# An antibody Fv against a helical face of a Desulfovibrionaceae plasmid stabilization protein

## The covered surface

The binder covers a mostly helical face of the target, a plasmid stabilization system protein from Desulfovibrionaceae; the sequence may represent one domain of it. This face has a greasy middle of aliphatic and aromatic side chains, bordered by charged and polar residues. Structures and outcomes here come from a structure prediction model, and no assay has measured them.

Target sequence: MLIKWAESAHRDIAAILRYFIEIQEKDVGQHLVKRLFATVDILAEFPNSGRPGQVKGTRELVIPDQSYVLVYKVTDHVEIARVLHSRQRWP

Starting Fv, heavy chain (HC) and light chain (LC): VH: EVKLVESGGGLVKPGGSLKLSCAASGFTISDSIMSWVRQTPEKRLEWVATIYVPYGIIYSLDSVKGRFTFFRDNARNTLYLQMSSLRSEDTAMYFCSRKETGVSLAYWGQGTLVTVSS VL: DVLMTQTPLSLPVGLGDQASISCRSSQSLVLYKDFNPLEWYLQKPGQSPKLLIYKASNRFSGVPDRFSGSGSGTDFTLKISRVEAEDLGVYYCFQGLVDPSTFGGGTKLEIK

A model of the two together, with the target as the first chain:
Amino acid sequence: MLIKWAESAHRDIAAILRYFIEIQEKDVGQHLVKRLFATVDILAEFPNSGRPGQVKGTRELVIPDQSYVLVYKVTDHVEIARVLHSRQRWP
Amino acid sequence: EVKLVESGGGLVKPGGSLKLSCAASGFTISDSIMSWVRQTPEKRLEWVATIYVPYGIIYSLDSVKGRFTFFRDNARNTLYLQMSSLRSEDTAMYFCSRKETGVSLAYWGQGTLVTVSS
Amino acid sequence: DVLMTQTPLSLPVGLGDQASISCRSSQSLVLYKDFNPLEWYLQKPGQSPKLLIYKASNRFSGVPDRFSGSGSGTDFTLKISRVEAEDLGVYYCFQGLVDPSTFGGGTKLEIK
């Protein structure tokens, strides 16, 4: 399936990377981004692998080995809506 | 149509420098994940680096860290590889490549030859 | 580093024959369930490598159905059901899951 990115998802990633730079953990942020893109590749193959999201019409998939969650929508494509810390969202 | 064209290869002595270009058309480099791959004279393929261009994140071989610098020019839609402190083992055909979803190295250029020899 | 071991190194075949190439990784490449980000590339003489198979078994656009990929975990196979002259060249497996990304050593498919 085709993957599209909402501007909010890009802003989330930029904010996460800035945070890790500010706390002098740049390598952690870079590792997270690599795992994030690997997780997006999973969604292109298995778009329904995430759990139903807190917002109606969304789904959520935990980024493997990370405390972050991809929030996405499935229509005729997969749209990555947000990238959030897992403790920020509770089902 | 996705196209990638590498250039800037040539003959250089050990310790020298060279700047390679990867000119792109049919897509925007600033939205892309790009890689450099090299092929040795023995025909072994070796991944050199992956650049997550939107975020400025660079993963590279340890053997090239501190010697190879990666950057882009959005106006020219071109990715650059600045090589310095070149060694004979850096002799290779250098390719750039673009990732697609689910595919690490979906599109390749024709390559540009770098020869490091005294 | 993940070592990618291809066998055989050279594979002489007759046109129309079936061919089979093996790639073994030194650690599992399973990312999620049956998702194995293992790729196969063909480099024809004088050309750049071209993608054939991604996710272990998916043919890339324009790749003939005589090419098939299989396997999971650490053991992967590329098969060509009926070799044609345009299939000759060097085949490489590749993993981009674990840094550094690594290629297999290549398998040269050539005429008997």

Numbering is sequential along each chain. On the target, Ile13, Leu17, Val33, Phe37, Ala38 and Ile42 supply much of the hydrophobic surface, while His10, Gln30, Lys34, Asp41 and Glu45 offer polar or charged partners. In the starting model, the heavy chain covers the region around target Phe37, mainly through CDR-H2, and the light chain covers the region around target Ile42, mainly through CDR-L1. HC Lys99 forms a salt bridge with target Asp41, LC Asp99 with target Lys34, and LC Lys55 with target Glu45.

Each round below tests one mutation against the reference, the best design so far.

## CDR-L1 and CDR-H2 on the hydrophobic helices

Round 1 tests LC L31G in CDR-L1. Predicted binding is weaker, and the reference stays as it is. LC Leu31 sits against target Ala38 and Ile42; Gly31 keeps no lasting contact with the target. Glycine has no side chain with which to cover this hydrophobic patch, which probably contributes to the loss. Neighboring contacts also shift, with LC Tyr32 trading target Ser49 for Pro64.

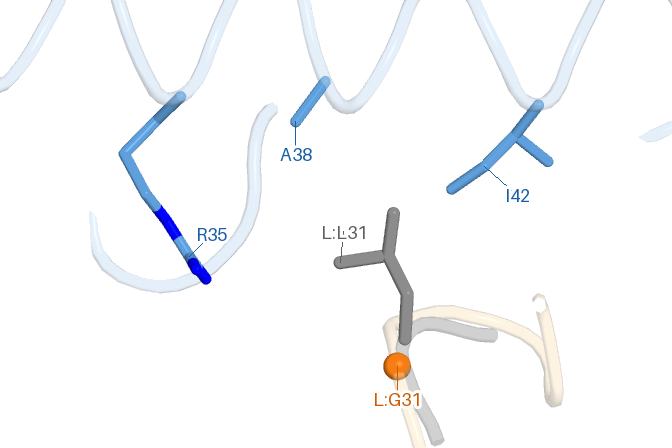
Close-up of LC L31G, with the old side chain in gray, the new one in orange, and target Arg35, Ala38 and Ile42 in blue. Throughout, dashed lines are the polar contacts of just the one model drawn; the text counts only contacts that most of the models share.

Round 2 tests HC Y55N in CDR-H2. The mutant underperforms the reference in silico and is not carried forward. HC Tyr55 hydrogen-bonds to target His10 and packs against target Ile13, Leu17 and Phe37. HC Asn55 only grazes His10 and Ile13. The likely reason is that asparagine, small and polar, cannot replace the tyrosine ring on a greasy surface.

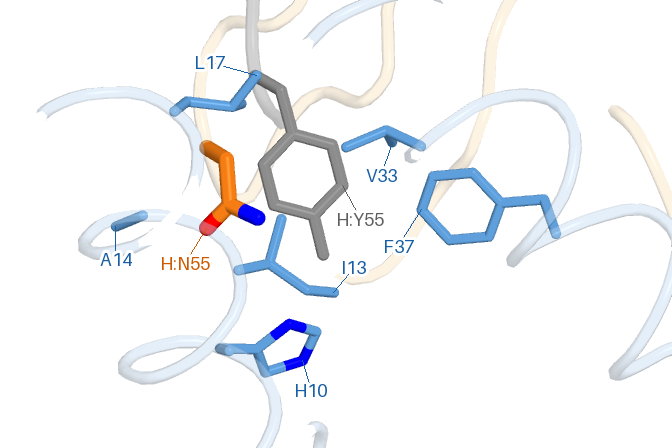
Close-up of HC Y55N, with the old side chain in gray, the new one in orange, and target His10, Ile13, Ala14, Leu17, Val33 and Phe37 in blue.

Round 3 tests LC Y32I, also in CDR-L1. Predicted affinity decreases, so the reference is kept. LC Tyr32 touches target Ile42, Phe46 and Ser49, whereas Ile32 holds on to Ile42 alone. Isoleucine is hydrophobic but smaller than tyrosine and lacks its aromatic ring, which may explain the narrower footprint.

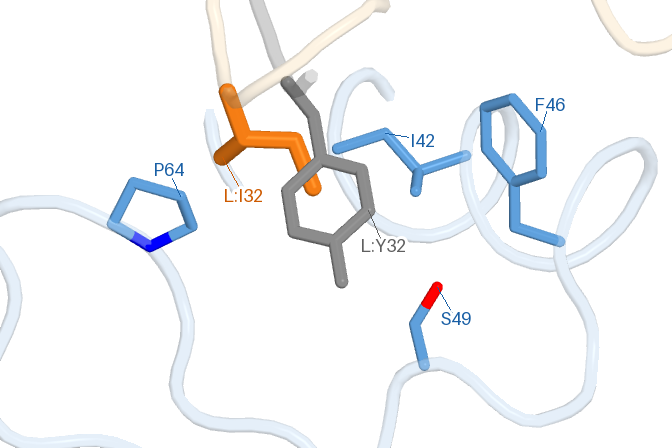
Close-up of LC Y32I, with the old side chain in gray, the new one in orange, and target Ile42, Phe46, Ser49 and Pro64 in blue.

## The CDR-L3 edge and the Asp41 salt bridge

Round 4 tests LC L97F in CDR-L3. Predicted binding is essentially unchanged, and the reference is retained. LC Leu97 makes only slight contact with target Lys34 and Arg35; Phe97 instead packs against target Ala38. The added contact brings no predicted gain, and the contacts alone do not show why.

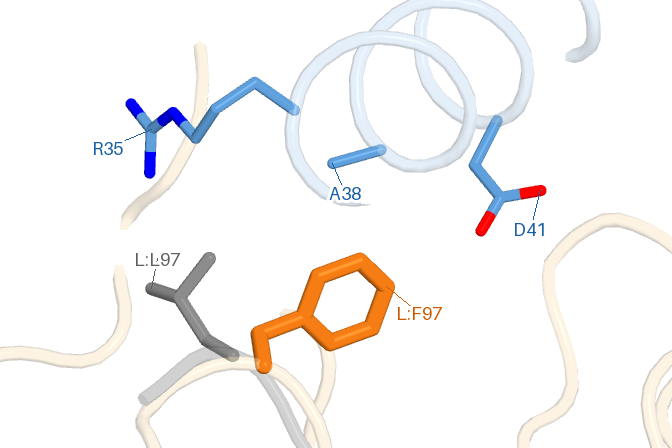
Close-up of LC L97F, with the old side chain in gray, the new one in orange, and target Arg35, Ala38 and Asp41 in blue.

Round 5 tests HC K99D in CDR-H3. Predicted binding is greatly reduced, and the reference does not change. HC Lys99 forms a salt bridge with target Asp41. With Asp99 in its place, the model no longer settles on a trustworthy placement, so no new contacts can be read. Swapping a positive charge for a negative one opposite an aspartate likely turns attraction into repulsion.

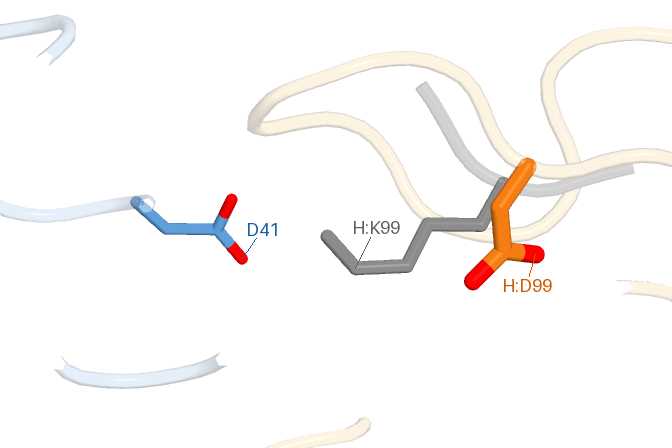
Close-up of HC K99D, with the old side chain in gray, the new one in orange, and target Asp41 in blue.

## LC position 31 and HC position 55 revisited

Round 6 tests LC L31F. This mutant outperforms the reference in silico and becomes the new reference. LC Leu31 packs against target Ala38 and Ile42; Phe31 keeps both and adds target Arg35, Thr39 and Pro64. A larger aromatic side chain covers more of this mainly hydrophobic patch, a plausible source of the gain. Nearby, LC Tyr32 again exchanges target Ser49 for Pro64, and LC Phe35 loses target Phe46.

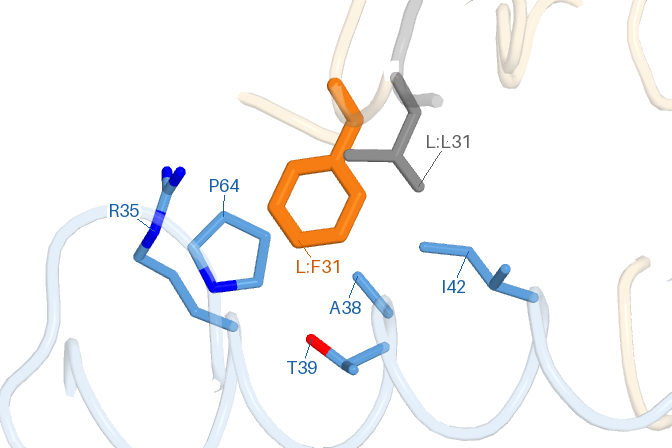
Close-up of LC L31F, with the old side chain in gray, the new one in orange, and target Arg35, Ala38, Thr39, Ile42 and Pro64 in blue.

Round 7 tests HC Y55K on the Phe31 background. Predicted binding is far weaker, and the reference holds. HC Tyr55 here hydrogen-bonds to target His10 and packs against Ile13 and Phe37. HC Lys55 gains a salt bridge with target Glu7 and packs against His10 and Ala14, but gives up Ile13 and Phe37. As with asparagine, the aromatic ring is lost from a hydrophobic site, and the new charge pair does not appear to compensate.

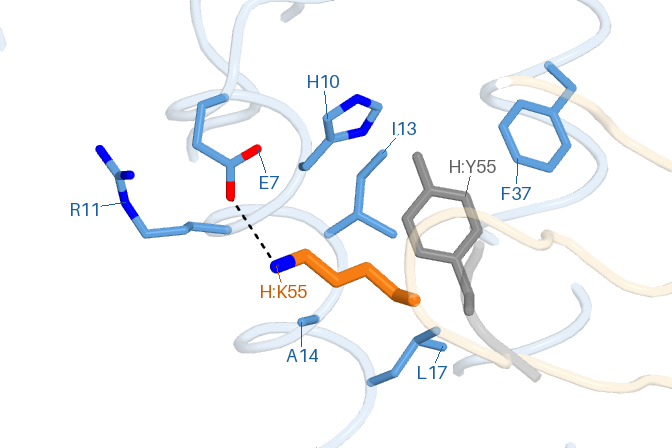
Close-up of HC Y55K, with the old side chain in gray, the new one in orange, and target Glu7, His10, Arg11, Ile13, Ala14, Leu17 and Phe37 in blue.

Round 8 tests LC F31W. The mutant underperforms by a wide margin in silico, leaving Phe31 in the reference. LC Trp31 touches the same target residues as Phe31: Arg35, Ala38, Thr39, Ile42 and Pro64. The contact list therefore gives no explanation; tryptophan's greater bulk may simply fit less well.

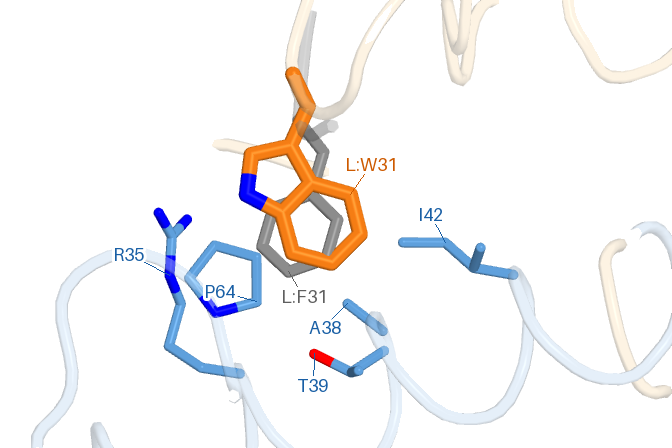
Close-up of LC F31W, with the old side chain in gray, the new one in orange, and target Arg35, Ala38, Thr39, Ile42 and Pro64 in blue.

## CDR-L3 around Lys34

Round 9 tests LC L97I. Predicted affinity stays about the same, and the reference is not replaced. LC Leu97 lightly touches target Lys34; Ile97 does likewise and also brushes Ala38. The two side chains are similar in size and greasiness, and neither is deeply engaged, which fits the flat result.

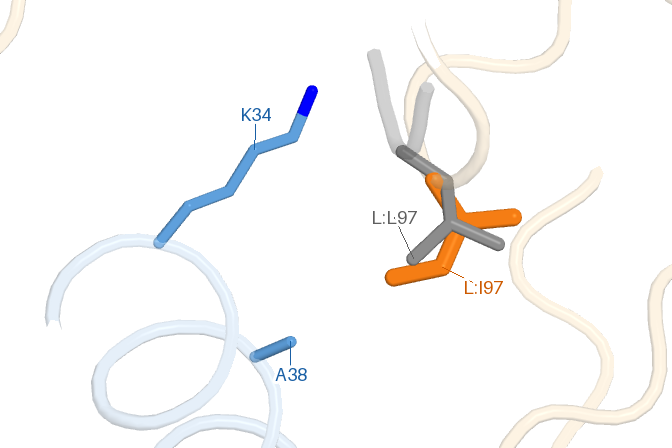
Close-up of LC L97I, with the old side chain in gray, the new one in orange, and target Lys34 and Ala38 in blue.

Round 10 tests LC S101E. There is no clear change in predicted binding, and the reference remains. LC Ser101 has little contact with target Lys34, while Glu101 forms a salt bridge with it. Opposite charges make that pairing sensible, but LC Asp99 already pairs with the same lysine, so a second acid may add little.

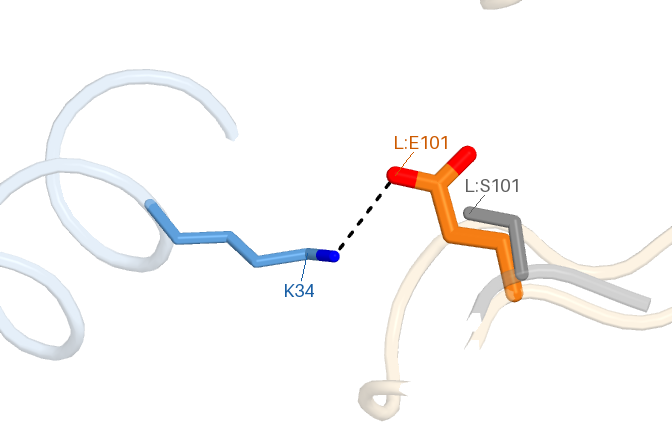
Close-up of LC S101E, with the old side chain in gray, the new one in orange, and target Lys34 in blue.

## CDR-H2 and CDR-L1 again

Round 11 tests HC P54K in CDR-H2. Predicted binding is improved, and the mutation joins LC Phe31 in the reference. HC Pro54 has no lasting contact with the target, whereas Lys54 packs against target His10. Lysine's longer, flexible side chain probably makes this reach possible.

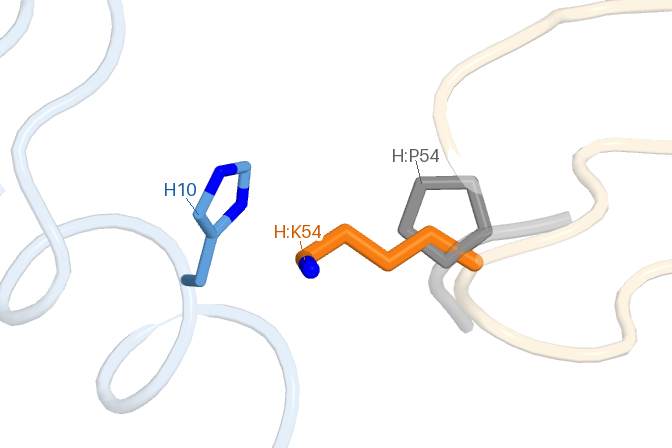
Close-up of HC P54K, with the old side chain in gray, the new one in orange, and target His10 in blue.

Round 12 tests LC F31A. Predicted binding is about level with the reference, which is kept. LC Phe31 packs against target Arg35, Ala38, Ile42 and Pro64, while Ala31 makes only faint contact with Ile42. So much lost contact at no clear predicted cost is not explained by the position itself. Contacts elsewhere rearrange, including a new hydrogen bond from HC Tyr59 to the backbone of target His31, but their share in the result cannot be separated.

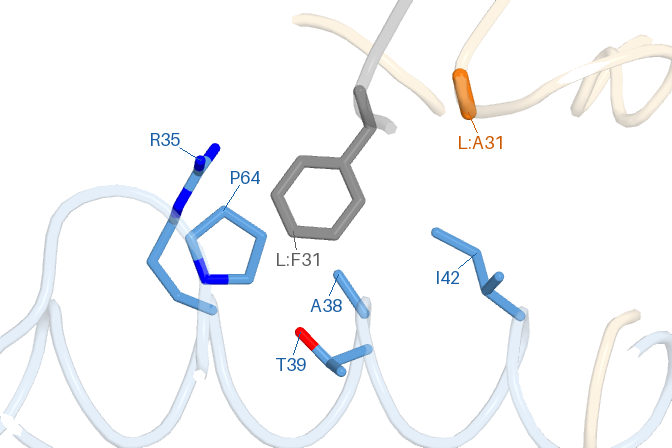
Close-up of LC F31A, with the old side chain in gray, the new one in orange, and target Arg35, Ala38, Thr39, Ile42 and Pro64 in blue.

Round 13 tests HC Y52N in CDR-H2. The mutation is predicted to impair binding severely and is dropped. HC Tyr52 packs against target Val33 and Phe37. In the mutant model the whole binder shifts, and Asn52 hydrogen-bonds to the backbone of target Glu22 instead. Losing an aromatic side chain from the hydrophobic center may destabilize the original arrangement.

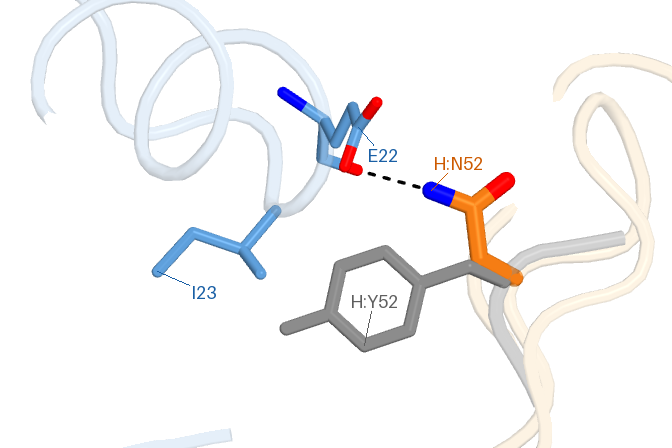
Close-up of HC Y52N, with the old binder laid onto the new pose, the old side chain in gray, the new one in orange, and target Glu22 and Ile23 in blue.

## The light chain around Ile42 and Glu45

Round 14 tests LC F35I in CDR-L1. Predicted binding is weaker, so Phe35 stays in the reference. LC Phe35 packs against target Ile42; Ile35 keeps that contact and adds Phe46. The listed contacts thus do not account for the decline, although loss of the larger aromatic ring may matter.

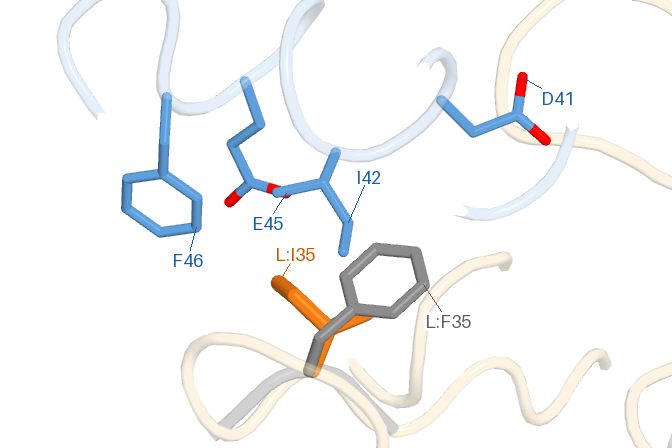
Close-up of LC F35I, with the old side chain in gray, the new one in orange, and target Asp41, Ile42, Glu45 and Phe46 in blue.

Round 15 tests LC N58H in CDR-L2. The mutant performs on a par with the reference in silico and is not adopted. LC Asn58 scarcely meets target Glu45, whereas His58 packs against it and forms a hydrogen bond. LC Lys55 already serves this glutamate, so the extra polar contact may be largely redundant.

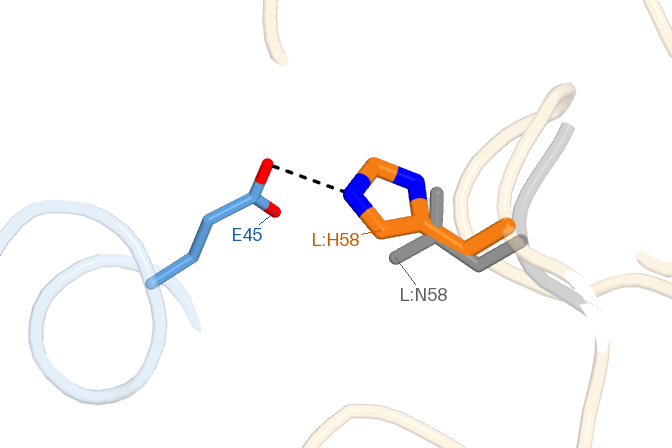
Close-up of LC N58H, with the old side chain in gray, the new one in orange, and target Glu45 in blue.

## CDR-H2 over Gln30 and Lys34

Round 16 tests HC Y59F. The mutant outperforms the reference in silico and replaces it. HC Tyr59 hydrogen-bonds to the backbone of target Gln30 and packs against Gln30 and Lys34. Phe59 loses the hydrogen bond but keeps the packing. Removing a polar hydroxyl may spare the cost of stripping water from it, though the contacts do not prove this. HC Tyr52 also moves from target Val33 to Lys34.

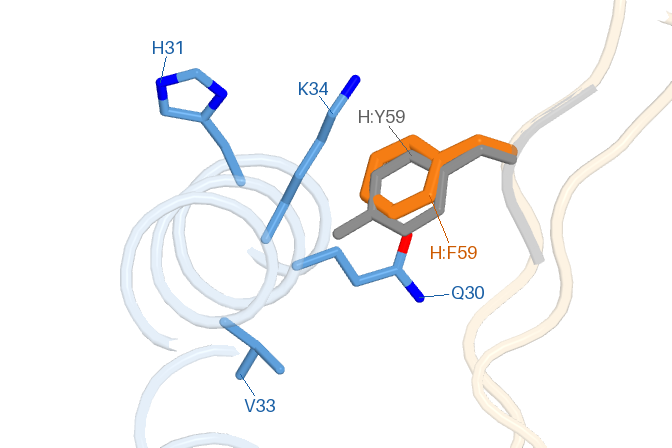
Close-up of HC Y59F, with the old side chain in gray, the new one in orange, and target Gln30, His31, Val33 and Lys34 in blue.

## The final design

The last reference is the best design overall. It carries LC L31F, HC P54K and HC Y59F, and its predicted binding is far stronger than that of the starting Fv. The model places its interface with confidence.

Final Fv, heavy chain and light chain: VH: EVKLVESGGGLVKPGGSLKLSCAASGFTISDSIMSWVRQTPEKRLEWVATIYVKYGIIFSLDSVKGRFTFFRDNARNTLYLQMSSLRSEDTAMYFCSRKETGVSLAYWGQGTLVTVSS VL: DVLMTQTPLSLPVGLGDQASISCRSSQSLVFYKDFNPLEWYLQKPGQSPKLLIYKASNRFSGVPDRFSGSGSGTDFTLKISRVEAEDLGVYYCFQGLVDPSTFGGGTKLEIK

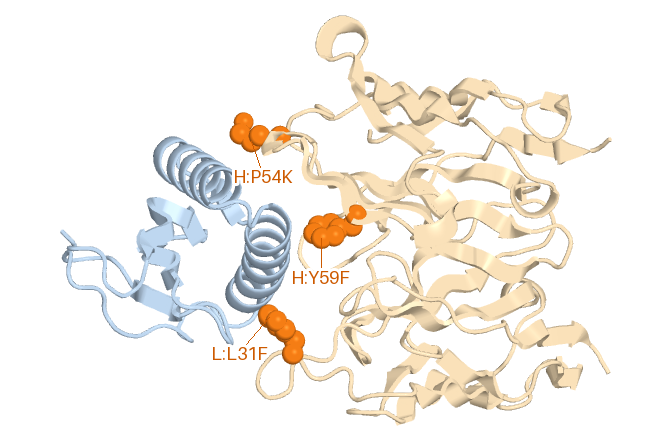
The whole final complex, with the target in pale blue, the binder in pale orange, and the side chains that differ from the start as orange spheres.

## What this target wants from a binder

The predictions favor aromatic side chains from CDR-H2 over the target's hydrophobic helices. HC Tyr55, which meets target His10, Ile13, Leu17 and Phe37, tolerates neither asparagine nor lysine. HC Tyr52, against target Phe37, does not tolerate asparagine. At HC 59, phenylalanine is preferred to tyrosine, so packing on target Gln30 and Lys34 appears to matter more than the hydrogen bond. At HC 54, a lysine that reaches target His10 is favored over proline.

In CDR-L1, LC Tyr32 and Phe35 are both favored over isoleucine near target Ile42. LC 31 is less clear: phenylalanine improves on leucine, glycine is worse than leucine, and tryptophan is much worse than phenylalanine, yet alanine roughly matches phenylalanine once HC Lys54 is present. Phenylalanine is a reasonable choice there, but its large contact area is not proven to be essential.

Charge matters most clearly at HC 99, where a positive side chain suits target Asp41 and a negative one should be avoided. By contrast, extra polar contacts at LC 101 and LC 58, to target Lys34 and Glu45, bring no clear predicted benefit where LC Asp99 and Lys55 already pair with those residues. LC 97 accepts leucine, isoleucine or phenylalanine with little predicted difference; in the final model its backbone, not its side chain, hydrogen-bonds to target Lys34.

HC Ile33 and Ile57 also cover the hydrophobic surface in the final model, but neither is mutated here, so their importance remains untested.